A phenylalanine on a strand of the target, a FAS1 domain-containing protein, supplied the only aromatic ring in a site otherwise lined with small, aliphatic, polar and charged residues. The binder was a nanobody. All structures and binding effects described here were computed, and none was measured.

Target sequence: MDIVDTAVSAGNFTTLVAAVKAADLVETLKGAGPFTVFAPTDAAFEALPAGTIDDLLKPENKAKLASILTYHVVAGKVMSTDLSDGMTPDTVNGETITIKTEGGVTINGTTVSTADIEADNGVIHVVDAVLMPKG

Starting nanobody: DVQLQESGGGSVQAGGSLTLSCTASGLVSGILAMGWYRQAPGKERELIATILDNGREIYKDSVQGRFIITRDNTGDNTKSTVTLQMNRLKPEDTAVYYCNTLDARRGVRTWGQGTRVTVSS

The predicted pose of the binder on its target:
Amino acid sequence: MDIVDTAVSAGNFTTLVAAVKAADLVETLKGAGPFTVFAPTDAAFEALPAGTIDDLLKPENKAKLASILTYHVVAGKVMSTDLSDGMTPDTVNGETITIKTEGGVTINGTTVSTADIEADNGVIHVVDAVLMPKG
Amino acid sequence: DVQLQESGGGSVQAGGSLTLSCTASGLVSGILAMGWYRQAPGKERELIATILDNGREIYKDSVQGRFIITRDNTGDNTKSTVTLQMNRLKPEDTAVYYCNTLDARRGVRTWGQGTRVTVSS
């Protein structure tokens, strides 16, 4: 299963999958990759201020939605064992994320709750909050 | 593997417009994204605009609505050209603008030589 099908199959990424569809990124993430995806759970999306995801799903916000979603994607297969404390990899969005590995793995201070979910075209790391680019 | 040729740039008064162009040649079939970063003196390189292989555009918030990135594939199959139309330019847009490509398979970016843009008040 690719990354998209893996997220669908897991059942707790329904908002992420809907957002990926709305931003026209399904075919991109089904590509050859490899990709590393930091996947927020449905609970992570629920922690956003009320109405945030509904607003982003409006047609006029597709570019902003794509910017946020591609901030969750790194080109290449990055397993948790490949991470170094303090590294700042680029995302597909082009802004960097900051990784800390002391006492567990965080991305911009957001906890990775489950790492190294392998898919045919990459790897998924589950995060407990939505990663927000600075814009 | 991939070679970038940039063009455009120059000096313009505030409120003016410039168009940047970037052509990638060589092994272009694996390009996931093309776009521009810019670097002002003493600052880090920052993303300005990117277009994905499916045509999805991504912009830095401060240029949203002023800059338009487009991809032109109407020529040679061995080349990929993107264009950045920069409208309503402000002095804070003054920087060296670097075209870049992101290779999906390797996860590496290729950088152009840089194009200077100067916006005078």
């Amino acid at each position: 299963m690719d990354i998209v099908d893996t997220a669908v199959s897991a059942g707790n990424f329904t908002t992420l999958v809907a957002a990926v569809k709305a931003a026209d990124l399904v075919e991109t993430l089904k590509g050859a990759g490899p990709f590393t995806v930091f996947a927020p759970t449905d609970a992570a999306f629920e922690a956003l201020p009320a109405g945030t995801i509904d607003d982003l799903l409006k047609p006029e916000n597709k570019a902003k939605l794509a910017s946020i979603l591609t901030y969750h994607v790194v080109a290449g297969k990055v397993m948790s064992t490949d991470l170094s404390d303090g590294m700042t990899p680029d995302t597909v969005n082009g802004e960097t994320i900051t990784i800390k590995t002391e006492g567990g793995v965080t991305i911009n201070g957001t906890t990775v709750s489950t790492a190294d979910i392998e898919a045919d075209n990459g790897v998924i790391h589950v995060v407990d909050a939505v990663l927000m680019p600075k814009g | 593997d991939v070679q970038l040729q940039e063009s455009g740039g120059g000096s313009v008064q505030a409120g003016g417009s410039l168009t940047l162009s970037c052509t990638a040649s060589g092994l272009v079939s694996g390009i996931l994204a093309m776009g521009w970063y810019r670097q002002a003196p003493g600052k880090e390189r920052e993303l300005i605009a990117t277009i994905l292989d499916n045509g999805r555009e991504i912009y830095k918030d401060s240029v949203q609505g002023r800059f338009i990135i487009t991809r032109d594939n109407t020529g040679d199959n061995t080349k990929s050209t993107v264009t950045l139309q920069m409208n309503r330019l402000k002095p804070e847009d003054t920087a060296v603008y670097y075209c870049n490509t992101l290779d999906a398979r390797r996860g590496v970016r290729t950088w152009g030589q840089g194009t200077r843009v100067t916006v005078s008040s």

Numbering ran sequentially along each chain, with no antibody scheme. Initially, the nanobody's Leu32 (CDR1) rested on the target's Phe35 and Val92, and its Leu102 (CDR3) on Ala75 and Val92. CDR2 met the target's helices, while framework residues Tyr37 and Asp61 reached the target's Gly94 and Lys64, respectively. Each candidate was made from the working design, the best nanobody so far, and only improvements were carried forward.

Against the working design, the R109E candidate was predicted to lose heavily on affinity. Arg109 in CDR3 had formed a salt bridge with the target's Asp90 and a hydrogen bond to its Thr91 backbone. Glutamate left no reliable binding pose, plausibly because it set like charges face to face.

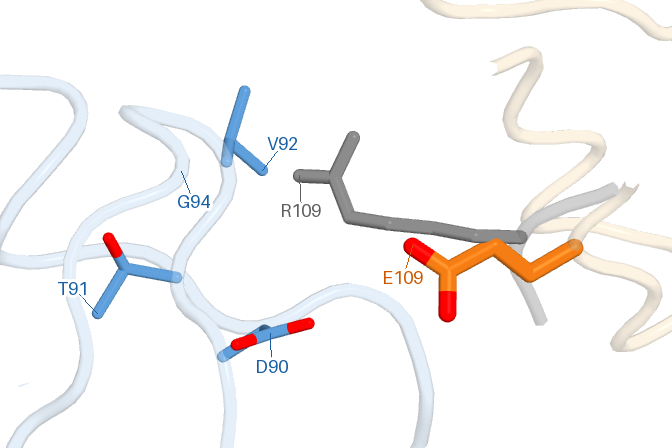
R109E overlaid on the earlier pose, with the old side chain gray, the new one orange and target residues, including Asp90 and Thr91, blue. The close-ups each come from a single predicted structure, whose polar contacts are dashed; the text follows the consensus of the predictions, so the two can differ.

G107Q versus the working design was roughly a tie in modelled binding. Gly107 in CDR3 had only grazed the target's Ala75. Glutamine leaned on neighbouring Gly76, but the added contact brought no evident benefit, and glycine stayed.

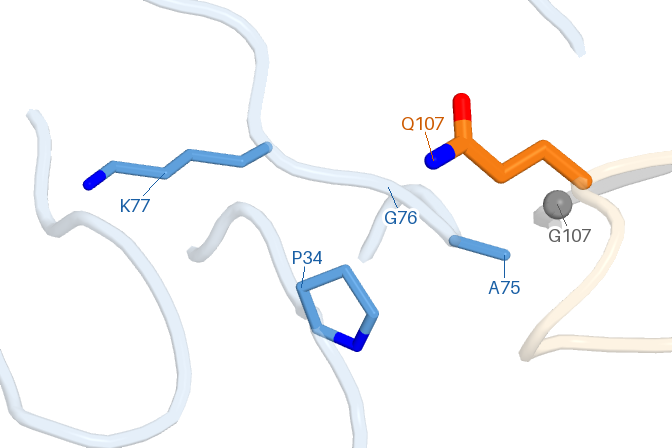
G107Q beside target residues Ala75 and Gly76.

According to the model, L52R, D103N and R105Y together likely diminished binding greatly. Leu52 in CDR2 had lightly touched the target's Leu25, Thr70 and Val92, while Asp103 and Arg105 in CDR3 skimmed the surface. The candidate could not be placed confidently. Arginine may have suited those largely nonpolar neighbours of position 52 poorly, though no mutation was isolated.

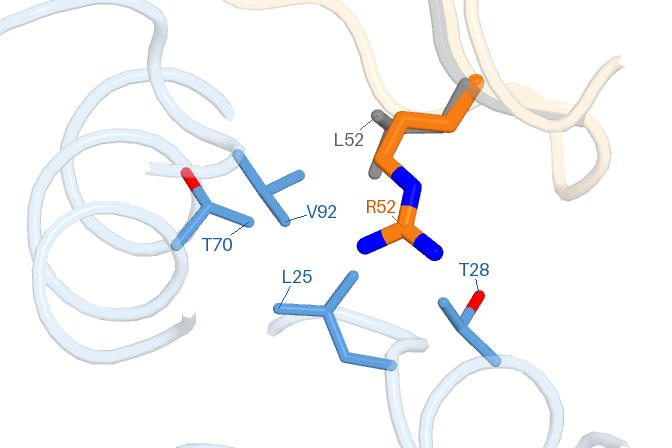
L52R overlaid on the earlier pose, near target residues Leu25, Thr70 and Val92.

The R105P candidate won against the working design on predicted affinity and replaced it. Like arginine, proline only brushed the target's Gly33 and Pro34, while the nanobody's Arg109 settled more closely against the target's Asp90. Proline restricts the backbone, so it may have steadied CDR3.

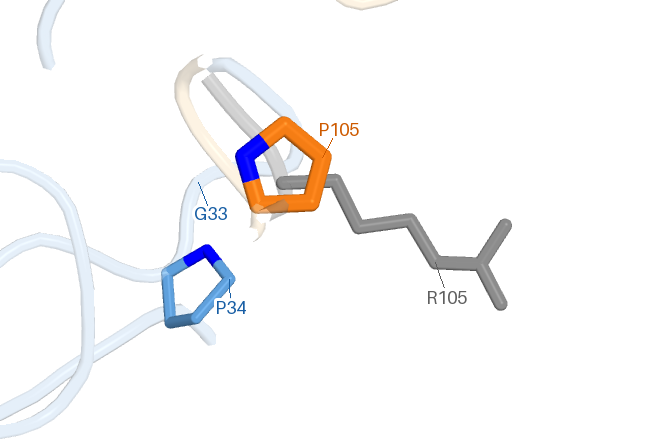
R105P beside target residues Gly33 and Pro34.

Between P105A and the working design, computed binding was about even, and proline stayed. Alanine made the same faint contact with the target's Gly33 and Pro34. Rigidity alone therefore seemed an unlikely explanation for the previous gain, and removing the long, charged arginine may have mattered more.

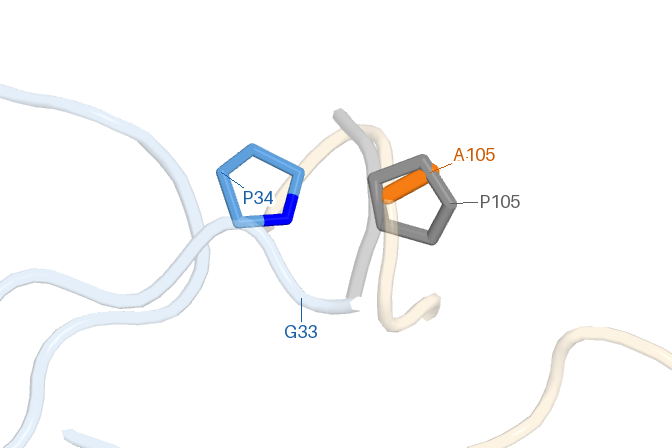
P105A beside target residues Gly33 and Pro34.

The model indicated that L32S likely weakened binding severely. Leu32 had lain against the target's Val92, and with serine no dependable pose emerged. A small hydroxyl-bearing side chain probably could not replace that hydrophobic cover.

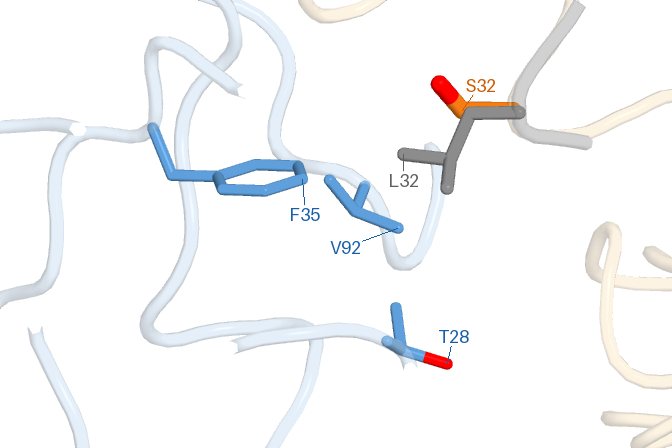
L32S near target residues Thr28, Phe35 and Val92.

Against the working design, the candidate carrying V28I, R56Q and A104I won on predicted affinity, and all three mutations were kept. CDR1 position 28 made no lasting contact either way. In CDR2, Gln56 gave up arginine's salt bridge to the target's Asp24 and its contact with the like-charged Lys62, retaining Ala66. In CDR3, Ile104 nestled against the target's Gly33, Phe35 and Ala75, a patch alanine had hardly reached. Better filling there was plausible, but the credit could not be divided.

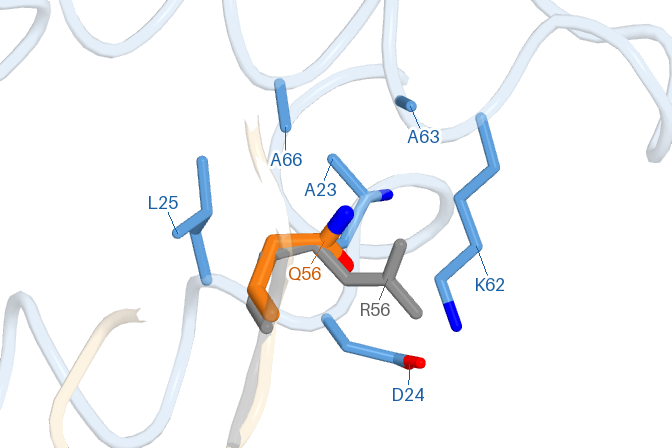
R56Q among target residues Asp24, Lys62 and Ala66.

For I104V versus the working design, the modelled binding advantage went to the working design. Valine still met the target's Gly33 and Phe35 but fell short of Ala75, and the nanobody's Leu32 slipped off Phe35. Isoleucine's extra carbon apparently helped span the patch.

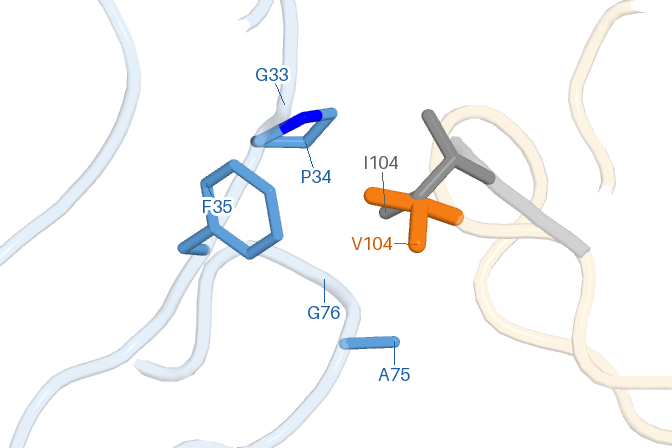
I104V near target residues Gly33, Phe35 and Ala75.

By the model's account, L32Q likely reduced binding sharply. Leucine had been touching the target's Phe35 and Val92, whereas glutamine yielded no trustworthy pose. Since a longer polar residue fared like serine, this position seemed to need hydrophobic character as well as reach.

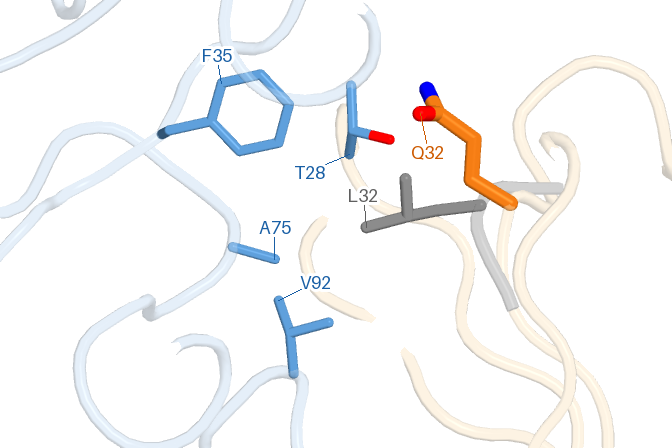
L32Q near target residues Phe35 and Val92.

The I58Y candidate lost to the working design on computed affinity. Ile58 in CDR2 had sat against the target's helical Ala66, Ser67 and Thr70. Tyrosine extended to the target's Ala63 and Asn93 and hydrogen-bonded to its Thr70 and Val92 backbone, but the nanobody's Asp61 lost its packing against the target's Gly135. The cost of accommodating the ring may have outweighed the new bonds.

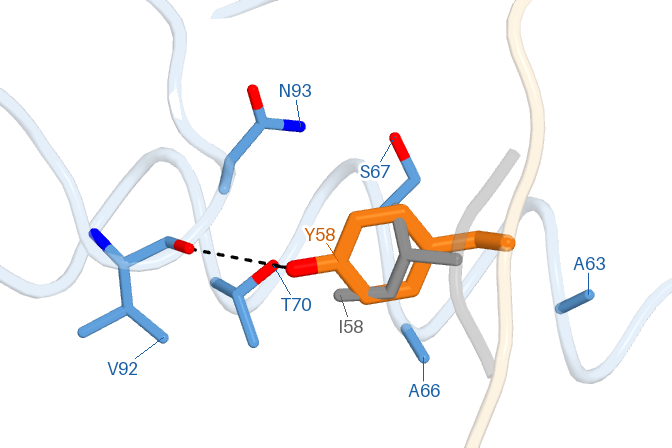
I58Y among target residues Ala66, Ser67, Thr70 and Val92.

Comparing G107A with the working design gave the latter the advantage in predicted binding. Alanine pressed on the target's Ala75, which the nanobody's Leu102 relinquished. The nanobody's Leu32 traded the target's Phe35 for Thr28, its Asn54 lost a hydrogen bond to that threonine, and its Gln56 reached the target's Lys62. An added methyl group thus appeared to unsettle contacts well beyond itself.

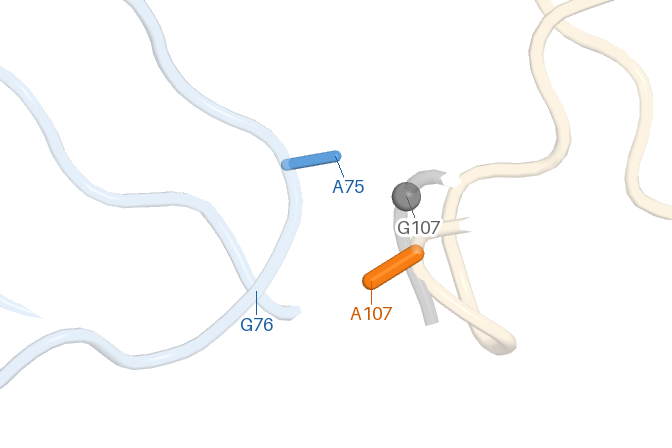
G107A beside target residues Ala75 and Gly76.

The model suggested that L32A, E57V and L102H together likely impaired binding badly. The two leucines had covered the target's Phe35, Ala75 and Val92, while Glu57 in CDR2 scarcely met its Ala63. No convincing pose remained. Losing hydrophobic cover was a reasonable explanation, though the individual effects were unresolved.

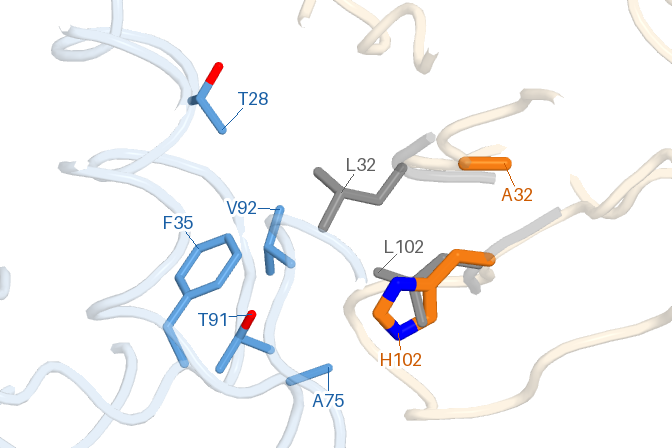
L102H and L32A around target residues Phe35, Ala75 and Val92.

Against the working design, the candidate combining I58T, I104Y and P105Y lost by a wide margin on predicted affinity. Thr58 no longer reached the target's Thr70, while Tyr105 kept contact with its Pro34. Tyr104 hydrogen-bonded to the target backbone at Ala32 and Gly33 but left Ala75, and the nanobody's Leu32 came off Phe35. These bonds, and new contacts from the nanobody's Leu47 and Thr50, apparently could not offset the lost packing.

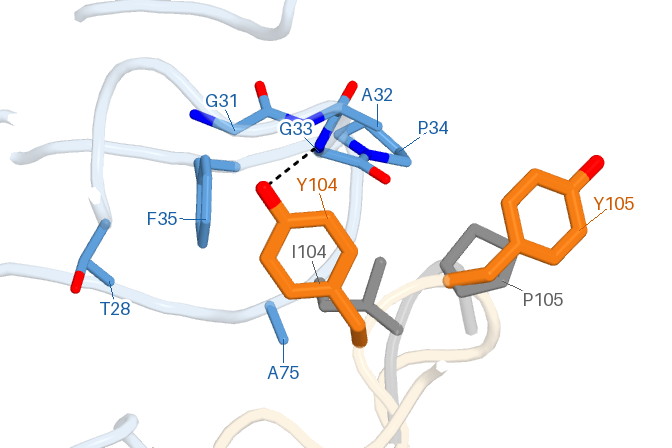
I104Y and P105Y near target residues Ala32, Gly33, Pro34 and Phe35.

With N54S, I58D and Y59K set against the working design, modelled binding strongly favored the working design. In CDR2, Asn54 had hydrogen-bonded to the target's Thr28 and Asp24 backbone, Ile58 had lain along a target helix, and Tyr59 had lacked a steady partner. The candidate's pose was uncertain, perhaps because serine was too short for those bonds or aspartate was costly to bury.

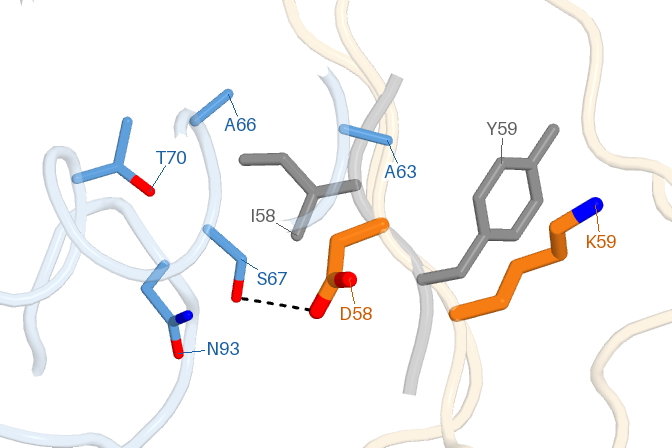
I58D and Y59K near target residues Ala66, Ser67 and Thr70.

According to the model, Q56V likely enhanced binding greatly, and it joined the working design. Glutamine had rested on the target's Ala66, whereas valine tucked against its Asp24 and Leu25. A compact, branched hydrophobe probably suited the leucine's surface, with less flexibility to surrender on binding.

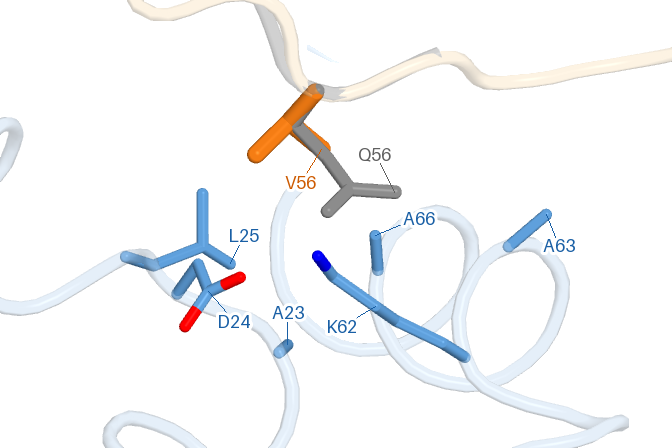
Q56V among target residues Asp24, Leu25 and Ala66.

The candidate with D53Y, L102Q and I104N lost heavily to the working design on computed affinity. CDR2 position 53 gave up a glancing contact with the target's Thr28. Gln102 exchanged the target's Ala75 for Gly94, and Asn104 left the Phe35 patch to hydrogen-bond with the target's Asp90. The pose shifted, separating the nanobody's Tyr37 and Val56 from the target's Gly94 and Asp24, respectively. The polar CDR3 replacements may have driven that rearrangement.

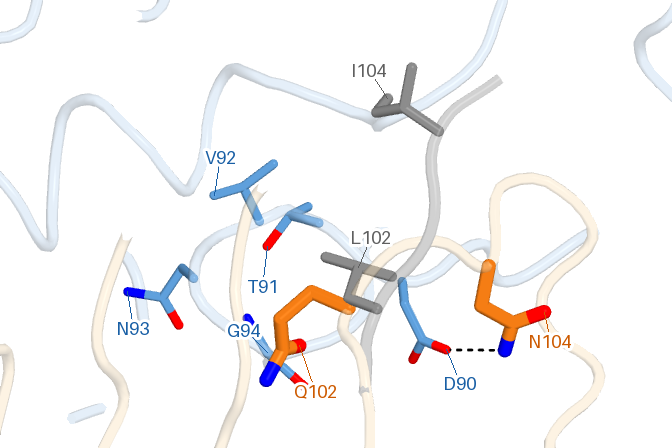
I104N and L102Q near target residues Asp90, Val92 and Gly94, with the old binder overlaid on the new pose.

For N54G, V56I and P105R versus the working design, a large predicted binding advantage lay with the working design. Gly54 lost the hydrogen bonds to the target's Asp24 and Thr28. Ile56 kept the target's Asp24 but missed Leu25, and Arg105 only skimmed the target's Pro34, where proline had by now been resting. Any of these losses could have contributed.

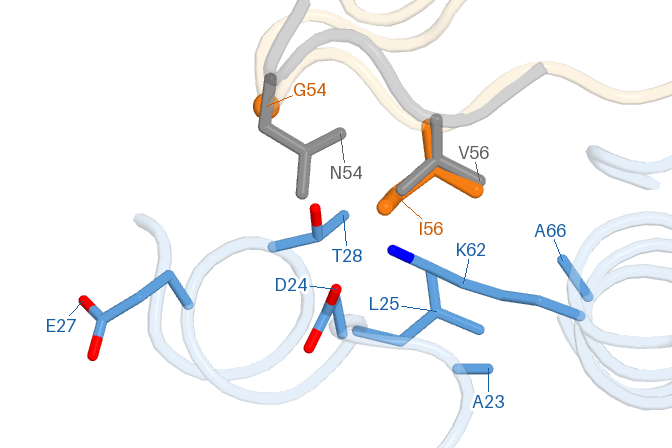
V56I and N54G near target residues Asp24, Leu25 and Thr28.

In the model, G107S likely had little effect on binding, so it was not kept. Serine took over contact with the target's Ala75 from the nanobody's Leu102, as alanine had, but also hydrogen-bonded to the target's Gly76 backbone. That bond may have compensated for the intrusion.

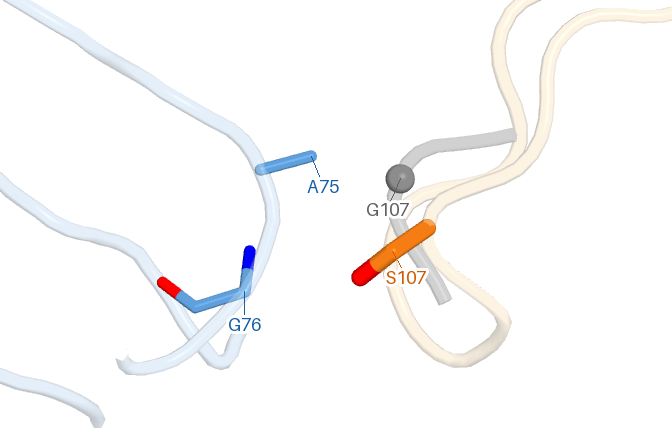
G107S beside target residues Ala75 and Gly76.

The best design overall carried V28I, R56V, A104I and R105P, and was predicted to bind far better than the starting nanobody.

Final nanobody: DVQLQESGGGSVQAGGSLTLSCTASGLISGILAMGWYRQAPGKERELIATILDNGVEIYKDSVQGRFIITRDNTGDNTKSTVTLQMNRLKPEDTAVYYCNTLDIPRGVRTWGQGTRVTVSS

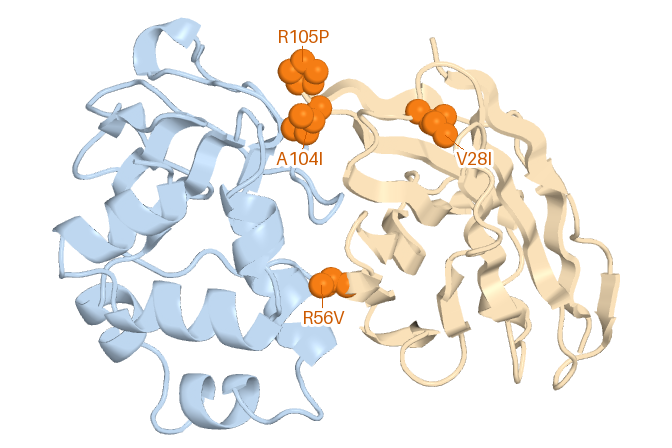
The final complex, with the target pale blue, the binder pale orange and side chains that differ from the start as orange spheres.

The predictions favored an aliphatic core of nanobody residues Leu32, Leu102 and Ile104 over the target's Phe35, Ala75 and Val92. In CDR2 they favored a compact valine at 56 against the target's Asp24 and Leu25, and isoleucine at 58 along its Ala66, Ser67 and Thr70. Polar links from nanobody to target surrounded this packing: Asn54 to Asp24 and Thr28, Arg109 to Asp90, and, at positions never mutated, Tyr37 to Gly94 and Asp61 to Lys64. Proline or alanine suited nanobody position 105, while 107 tolerated glycine, glutamine or serine better than alanine.

The predictions disfavored polar residues at nanobody position 32, a negative charge at 109, tyrosine at 58 and shortening Ile104. Candidates that gained hydrogen bonds while giving up existing packing were never predicted to bind better.